Q: What is the target, and where does the antibody sit on it?

A: It is an SH3 domain-containing protein, possibly just one domain of it. The site spans several strands and adjoining loops, rich in charged side chains. All structures and binding changes here are computational predictions, not observations.

Q: Here is the target: MSTNFELRRQTDDLVYSFARADRPDGLLGFKRADRDLWIVFKGRLGWVAWDDENQVVAGRPWNVLPEDQPADCPPQGDWVSKKGNRSYVYELVHVNPSDP

And the starting antibody Fv: VH: EVQLVESGPGLVQPSQSLSITCTVSGFSLDDFSIHWVRQSPGKGLEWLGVIYEDDETSYNAAFISRLSITKDNSKSQVFFKMNSLQPNDTAVYYCDRRSGLGDGVIYWGQGTLVTVSA VL: DVLMTQSPLSLPVSLGDQASISCRSSQTLTYRKGNTYLEWYLQKPGQSPKLLIYKVSERAYGVPDRFSGSGSGTDFTLKISRVEAEDLGVYYCFQSSYAQKTFGGGTKLEIK

Backbone model:
Amino acid sequence: MSTNFELRRQTDDLVYSFARADRPDGLLGFKRADRDLWIVFKGRLGWVAWDDENQVVAGRPWNVLPEDQPADCPPQGDWVSKKGNRSYVYELVHVNPSDP
Amino acid sequence: EVQLVESGPGLVQPSQSLSITCTVSGFSLDDFSIHWVRQSPGKGLEWLGVIYEDDETSYNAAFISRLSITKDNSKSQVFFKMNSLQPNDTAVYYCDRRSGLGDGVIYWGQGTLVTVSA
Amino acid sequence: DVLMTQSPLSLPVSLGDQASISCRSSQTLTYRKGNTYLEWYLQKPGQSPKLLIYKVSERAYGVPDRFSGSGSGTDFTLKISRVEAEDLGVYYCFQSSYAQKTFGGGTKLEIK
Repeated sequence: MSTNFELRRQTDDLVYSFARADRPDGLLGFKRADRDLWIVFKGRLGWVAWDDENQVVAGRPWNVLPEDQPADCPPQGDWVSKKGNRSYVYELVHVNPSDP
Repeated sequence: EVQLVESGPGLVQPSQSLSITCTVSGFSLDDFSIHWVRQSPGKGLEWLGVIYEDDETSYNAAFISRLSITKDNSKSQVFFKMNSLQPNDTAVYYCDRRSGLGDGVIYWGQGTLVTVSA
Repeated sequence: DVLMTQSPLSLPVSLGDQASISCRSSQTLTYRKGNTYLEWYLQKPGQSPKLLIYKVSERAYGVPDRFSGSGSGTDFTLKISRVEAEDLGVYYCFQSSYAQKTFGGGTKLEIK
């Protein structure tokens, strides 16, 4: 077991954990434990939270263009997601490997 | 006024499913999360899971394979379903309403006792 | 899971005493940014738990100022400056800083 990244919702105590997992398409991916929701580098889109079940982008880094993002890890900081008329802000945090 | 009331079966046979309904009033489920907690003599308080206002859920890992939390905003009801009950699942089950963690107000139901017969 | 260990398990007091209850987490609850979601509850017999403290040190609505919370990292403390009869019961800490949210085992505050 290891968690590589967390998305921490800024308005409440919701936390998602992501860990490295194999993707069928061969891309570097980090999967949420409870769903087919991923953090993955999606070509020209850059790093995204990707919903494999529905084939849609679920979230993106705030104000960091794809060309400014690291190729090997998702950018820390604010990530945004829209659900209908509501917007949610998360903080993506890289988990120290020595953390539990 | 804000109120939460748990309604459950009382007695459950081993290996059967448990369904509890949390009926809420005085607020909208579109605005608040509902957590589920149980309390037993052997284990004290245990957090079981949450449904957030946007229908996101999170579950205690020990229960994730057998627990489902859903809601119907039009009925002001949250539904707790847990499968494969055993005698050590005997507990008082609570729902509670949390606001965003900034206002320091949490409302609890009075709880419902669920007994799993031996 | 993050284990929350409370001490003592039982705390006998006389009315008017100061009381101090400890909660230790198996993993840090302190983050670089954002809140530390550590709460304290009081449960009296036959009642649901009631929130006393949230975010380590913030008193919940209607909670008297004789209750105070403090701590960081893995060590957290609830203090009651002068115990009154209505303060008797079982105190629980609760962390929700991780996806897995956990209660402590409880501390019973009781009369000597």

How are residues named?

A: Antibody residues carry HC or LC, for heavy or light chain, and are numbered sequentially along each. Unlabelled residues are the target's. The reference is the best design so far, initially the starting one.

Q: After HC Y52V, HC D54L and LC R32L, does predicted binding go down?

A: Yes, sharply, and no reliable pose emerges. In CDR-H2, HC Y52 lies against D12 and L14 and hydrogen-bonds D13, while HC D54 pairs with R9 and K83. Valine and leucine cannot make those polar bonds, a likely cost. LC R32 has no stable contact to lose.

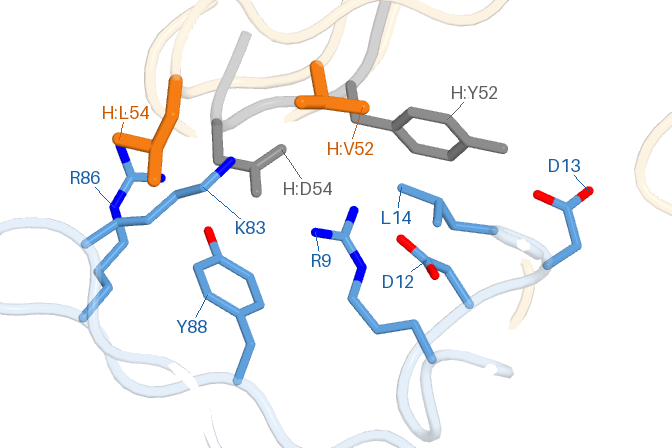
HC Y52V and HC D54L overlaid on the reference pose near R9, D12, D13 and K83, with old side chains gray, new ones orange and target residues blue. Only one of the repeated predictions is pictured each time, with dashes for its possible hydrogen bonds; the discussion ignores those that don't recur across predictions.

Q: Are HC L101H, LC N35D and LC S96A expected to increase affinity?

A: No, little change is expected. HC H101 in CDR-H3 gains hydrogen bonds to the Q10 and D12 backbone, but LC A96 loses serine's bond to D13, and LC D35 loses a faint touch on R8. Gains and losses may cancel.

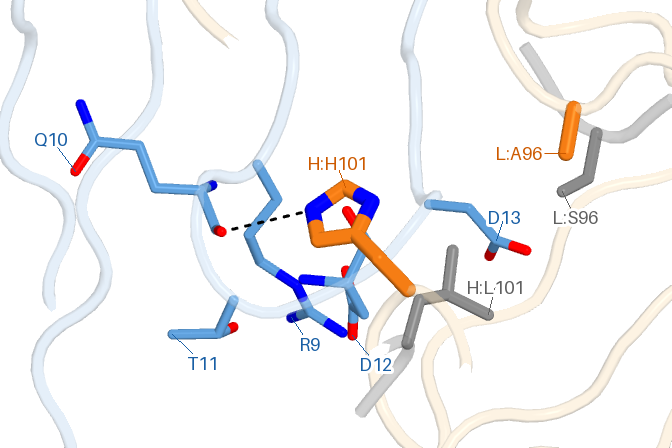
HC L101H and LC S96A beside Q10, D12 and D13.

Q: Are HC E53H, HC L101I and LC S96A tolerated without loss of affinity?

A: Yes, predicted affinity even improves, making this the reference. HC E53 sits near the like-charged D12; histidine removes that repulsion and hydrogen-bonds R86 and Y88, plausibly driving the gain. HC I101 only grazes T11, as leucine does, and LC A96 still rests against D13.

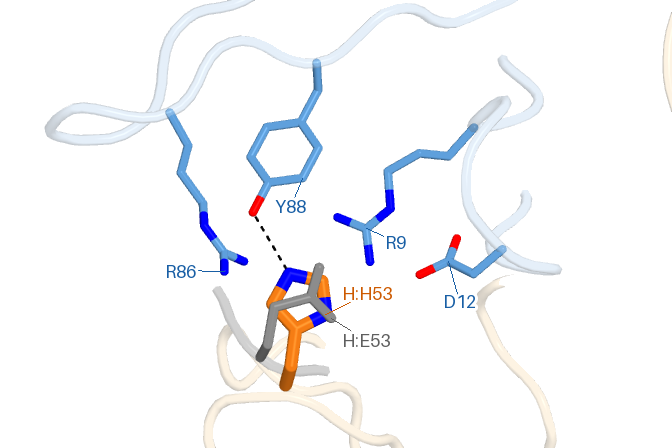
HC E53H among D12, R86 and Y88.

Q: True or false: with HC I106A, LC G34T and LC Y98D, the antibody binds less well than the reference.

A: False; it is predicted to bind better and becomes the reference. In CDR-L1, where glycine only brushes E91, LC T34 hydrogen-bonds R8, leans on Q10 and bonds E91 through its backbone. That may outweigh LC D98 replacing tyrosine's packing on E6 with a like charge. HC position 106 makes no lasting contact either way.

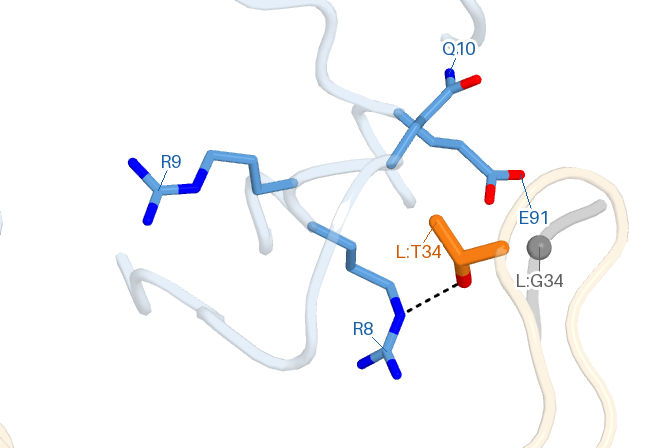
LC G34T near R8, Q10 and E91.

Q: Hypothetically, would HC I101L and LC T34S make binding worse or better?

A: Neither, by prediction. LC S34 gives up R8 and Q10 but adds a hydrogen bond to E91, perhaps compensating. HC L101 trades packing on D12 for a light touch on T11.

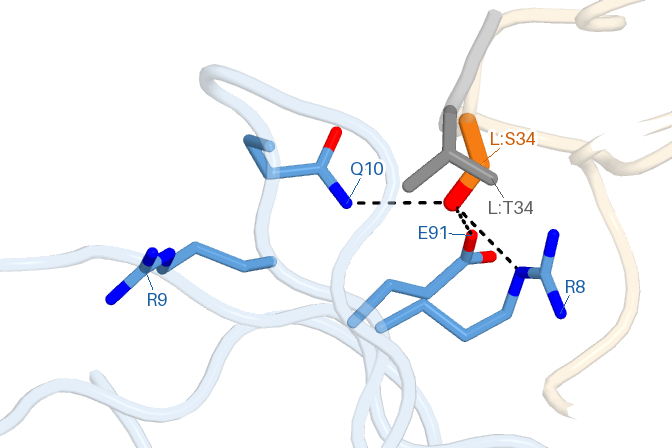
LC T34S near R8, Q10 and E91.

Q: After LC Y31I and LC A99R, does binding go down?

A: No, predicted binding rises, and this becomes the reference. LC I31 keeps tyrosine's contact with R8 and adds hydrophobic V93. In CDR-L3, LC R99 retains alanine's contact with V15, bonds its backbone and reaches D34 for a salt bridge. LC R32 also pairs with E91, though LC T34 loses its bond to R8. Either edit could be responsible.

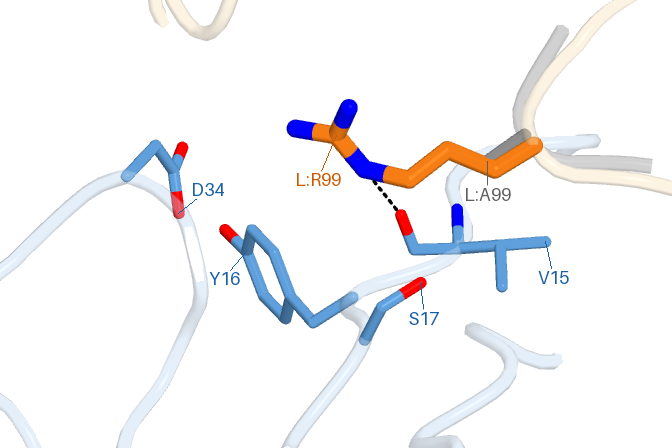
LC A99R beside V15 and D34.

Q: Are HC E56T, HC I101Y and LC R99L expected to increase affinity?

A: No, a large decrease is expected. HC T56 keeps L14 and Y16, but a hydrogen bond to K83 replaces glutamate's salt bridges to R32 and K83. LC L99 keeps only the V15 packing, and HC Y101 moves from T11 to D12. The lost charge pairs probably matter.

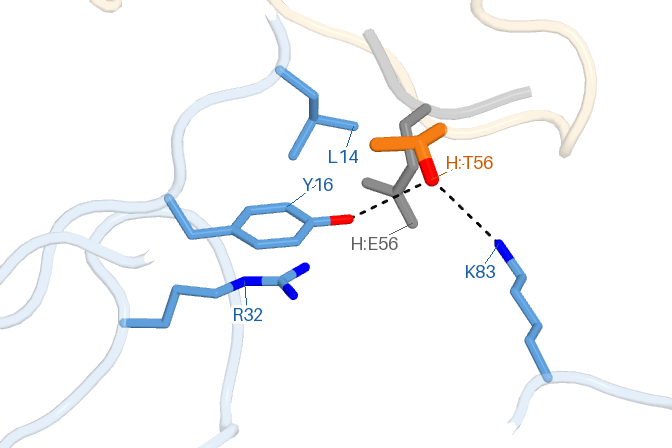
HC E56T among L14, Y16, R32 and K83.

Q: Are HC H53D, LC I31Y and LC A96S tolerated?

A: No, much predicted affinity is lost. HC D53 gains salt bridges to R9 and R86, and LC S96 bonds D13 again. However, an acid is back beside D12, HC Y52 loses its packing there, and LC Y31 misses V93. New salt bridges apparently cannot offset this.

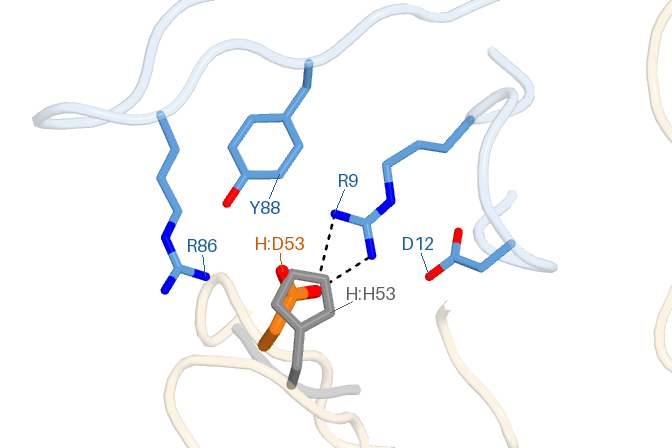
HC H53D among R9, D12, R86 and Y88.

Q: True or false: HC D54H with LC I31Y binds less well than the reference.

A: True; predicted binding is far weaker, with no dependable pose. Earlier designs hold a pose with LC Y31, so suspicion falls on HC H54, which lacks the negative charge that suits R9 and K83.

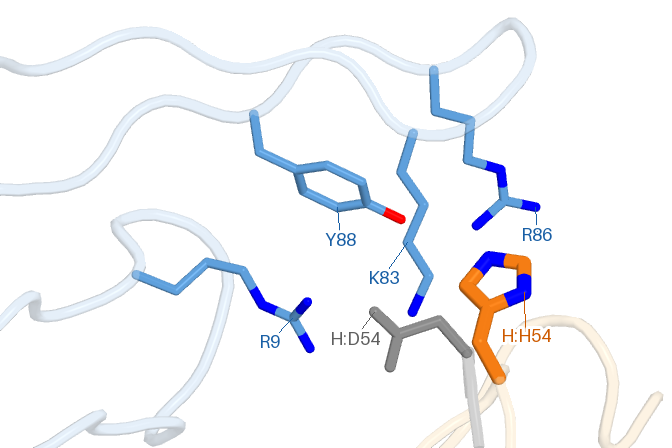
HC D54H overlaid on the reference pose near R9 and K83.

Q: Would HC I101Y, LC R32N and LC Y37N make binding worse or better?

A: Worse, the predictions say. Short, neutral LC N32 loses Q76, V93 and the E91 salt bridge. LC N37 scarcely reaches D12 and D13, where tyrosine packs and bonds the D12 backbone. HC Y101 moving from T11 onto D12 seemingly cannot compensate.

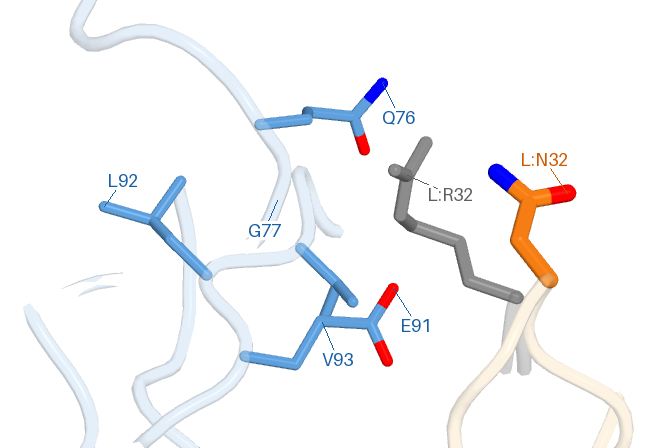
LC R32N near Q76, E91 and V93.

Q: After HC D30I, LC I31S and LC R99L, does binding go down?

A: Yes, a drop is predicted. LC L99 again forfeits D34 and the V15 backbone bond. LC S31 swaps R8 and V93 for a hydrogen bond to E91, while LC R32 loses its salt bridge there. HC I30 gives up only a marginal contact with R86, so the LC edits look likelier causes.

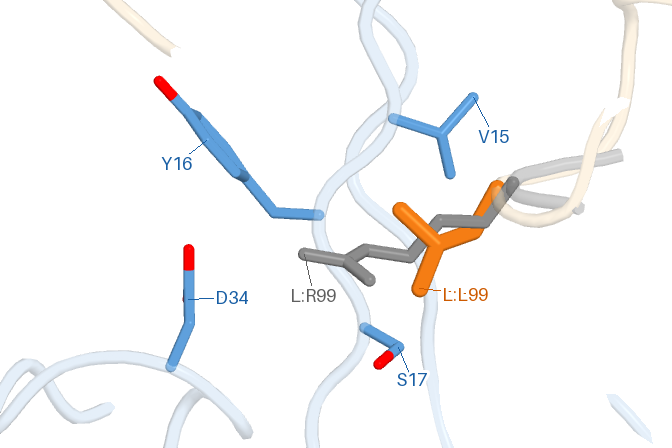
LC R99L beside V15 and D34.

Q: Are LC S97T and LC K101F expected to increase affinity?

A: No, a steep decrease is expected, and the pose is uncertain. LC K101 hydrogen-bonds the D13 backbone, which phenylalanine's side chain cannot do. LC S97 bonds R8 through its own backbone, where threonine's branching might interfere.

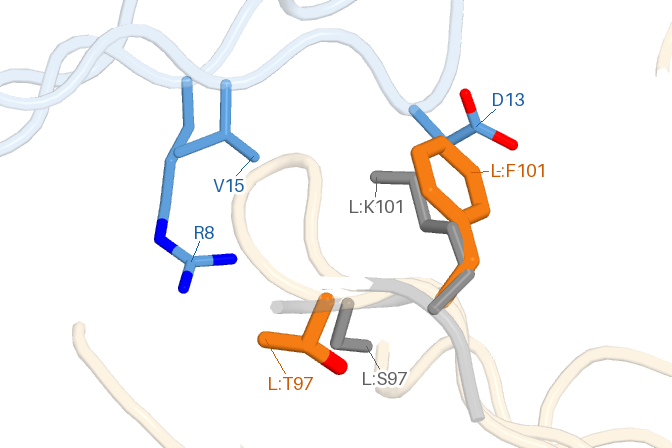
LC K101F and LC S97T overlaid on the reference pose near R8 and D13.

Q: Are HC Y52H, LC D98W and LC K101H tolerated?

A: No, predicted affinity falls heavily, without a trustworthy pose. Histidines may be too short to replace the bonds HC Y52 and LC K101 make to D13. LC W98 removes an acid near E6 but adds bulk; its effect cannot be separated.

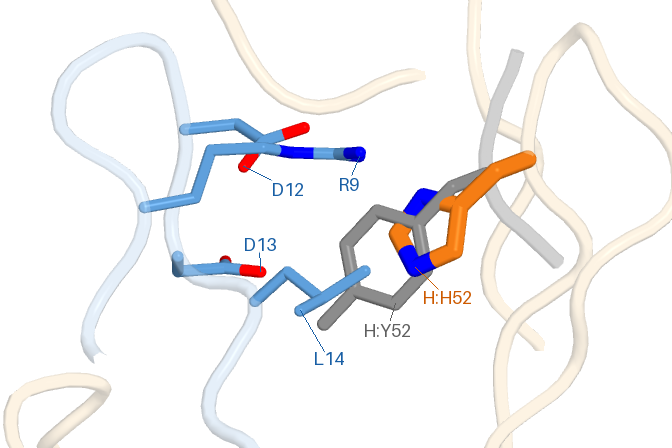
HC Y52H overlaid on the reference pose near D12, D13 and L14.

Q: True or false: HC I101L with LC K101R binds less well than the reference.

A: True, far less well by prediction. LC R101 replaces lysine's backbone bond with a salt bridge to D13, HC L101 shifts from T11 to D12 and D13, and LC I31 loses R8 and V93. Leucine is accommodated in earlier designs, so the larger arginine may be disturbing the fit.

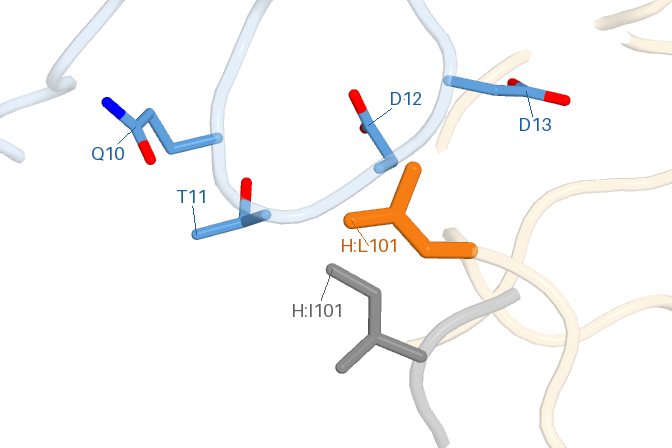
HC I101L beside T11, D12 and D13.

Q: Would LC R32Y, LC S97D and LC R99S make binding worse or better?

A: Much worse, as modelled. LC D97 adds a salt bridge to R8 and LC S99 bonds S17, but the arginines' salt bridges to E91 and D34 vanish, probably costing more. LC Y32 merely rests against E91.

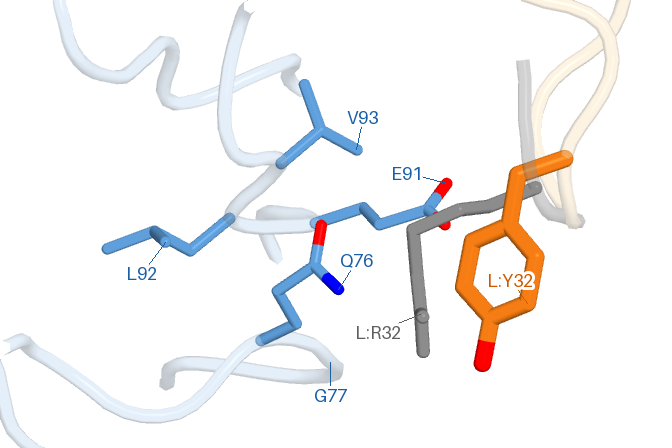
LC R32Y near Q76, E91 and V93.

Q: After LC A96P and LC S97G, does binding go down?

A: Yes, predicted binding drops greatly. The pose shifts, and these positions let go of D13 and R8. Rigid proline beside flexible glycine may reshape CDR-L3.

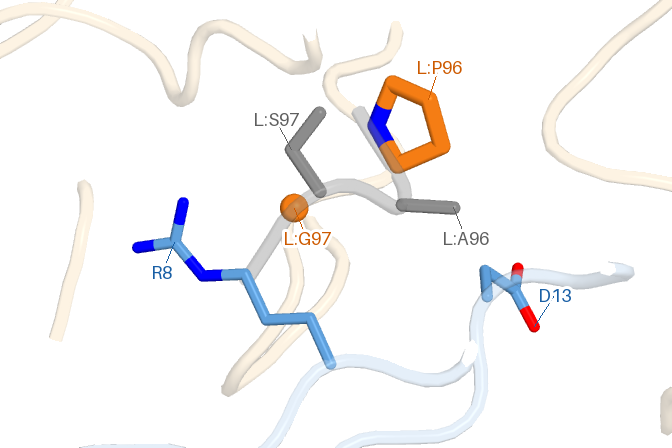
LC S97G and LC A96P near R8 and D13.

Q: Which design is best overall?

A: The one completed by LC Y31I and LC A99R, which also carries HC E53H, HC L101I, HC I106A, LC G34T, LC S96A and LC Y98D. It is predicted to bind far better than the start, with a confidently modelled interface.

Its sequence is: VH: EVQLVESGPGLVQPSQSLSITCTVSGFSLDDFSIHWVRQSPGKGLEWLGVIYHDDETSYNAAFISRLSITKDNSKSQVFFKMNSLQPNDTAVYYCDRRSGIGDGVAYWGQGTLVTVSA VL: DVLMTQSPLSLPVSLGDQASISCRSSQTLTIRKTNTYLEWYLQKPGQSPKLLIYKVSERAYGVPDRFSGSGSGTDFTLKISRVEAEDLGVYYCFQASDRQKTFGGGTKLEIK

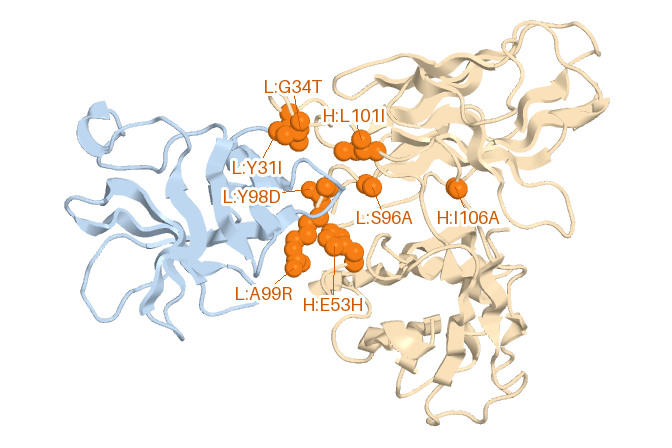
The final complex, with the target pale blue, the antibody pale orange and side chains that differ from the start as orange spheres.

Q: What does this target want from a binder?

A: The predictions favor surrounding the D12–D13 loop with tyrosines at HC 52 and LC 37 and lysine at LC 101, while LC S97 holds R8. They favor acids at HC 54 and HC 56, facing R9, K83 and R32, and arginines at LC 32 and LC 99, facing E91 and D34. Histidine suits HC 53, isoleucine suits LC 31, and threonine or serine suits LC 34.

They disfavor an acid at HC 53 beside D12, removing those charge pairs, replacing LC K101 even with arginine, and proline with glycine at LC 96 and LC 97. Since the edits come in groups, each single-position preference remains an inference.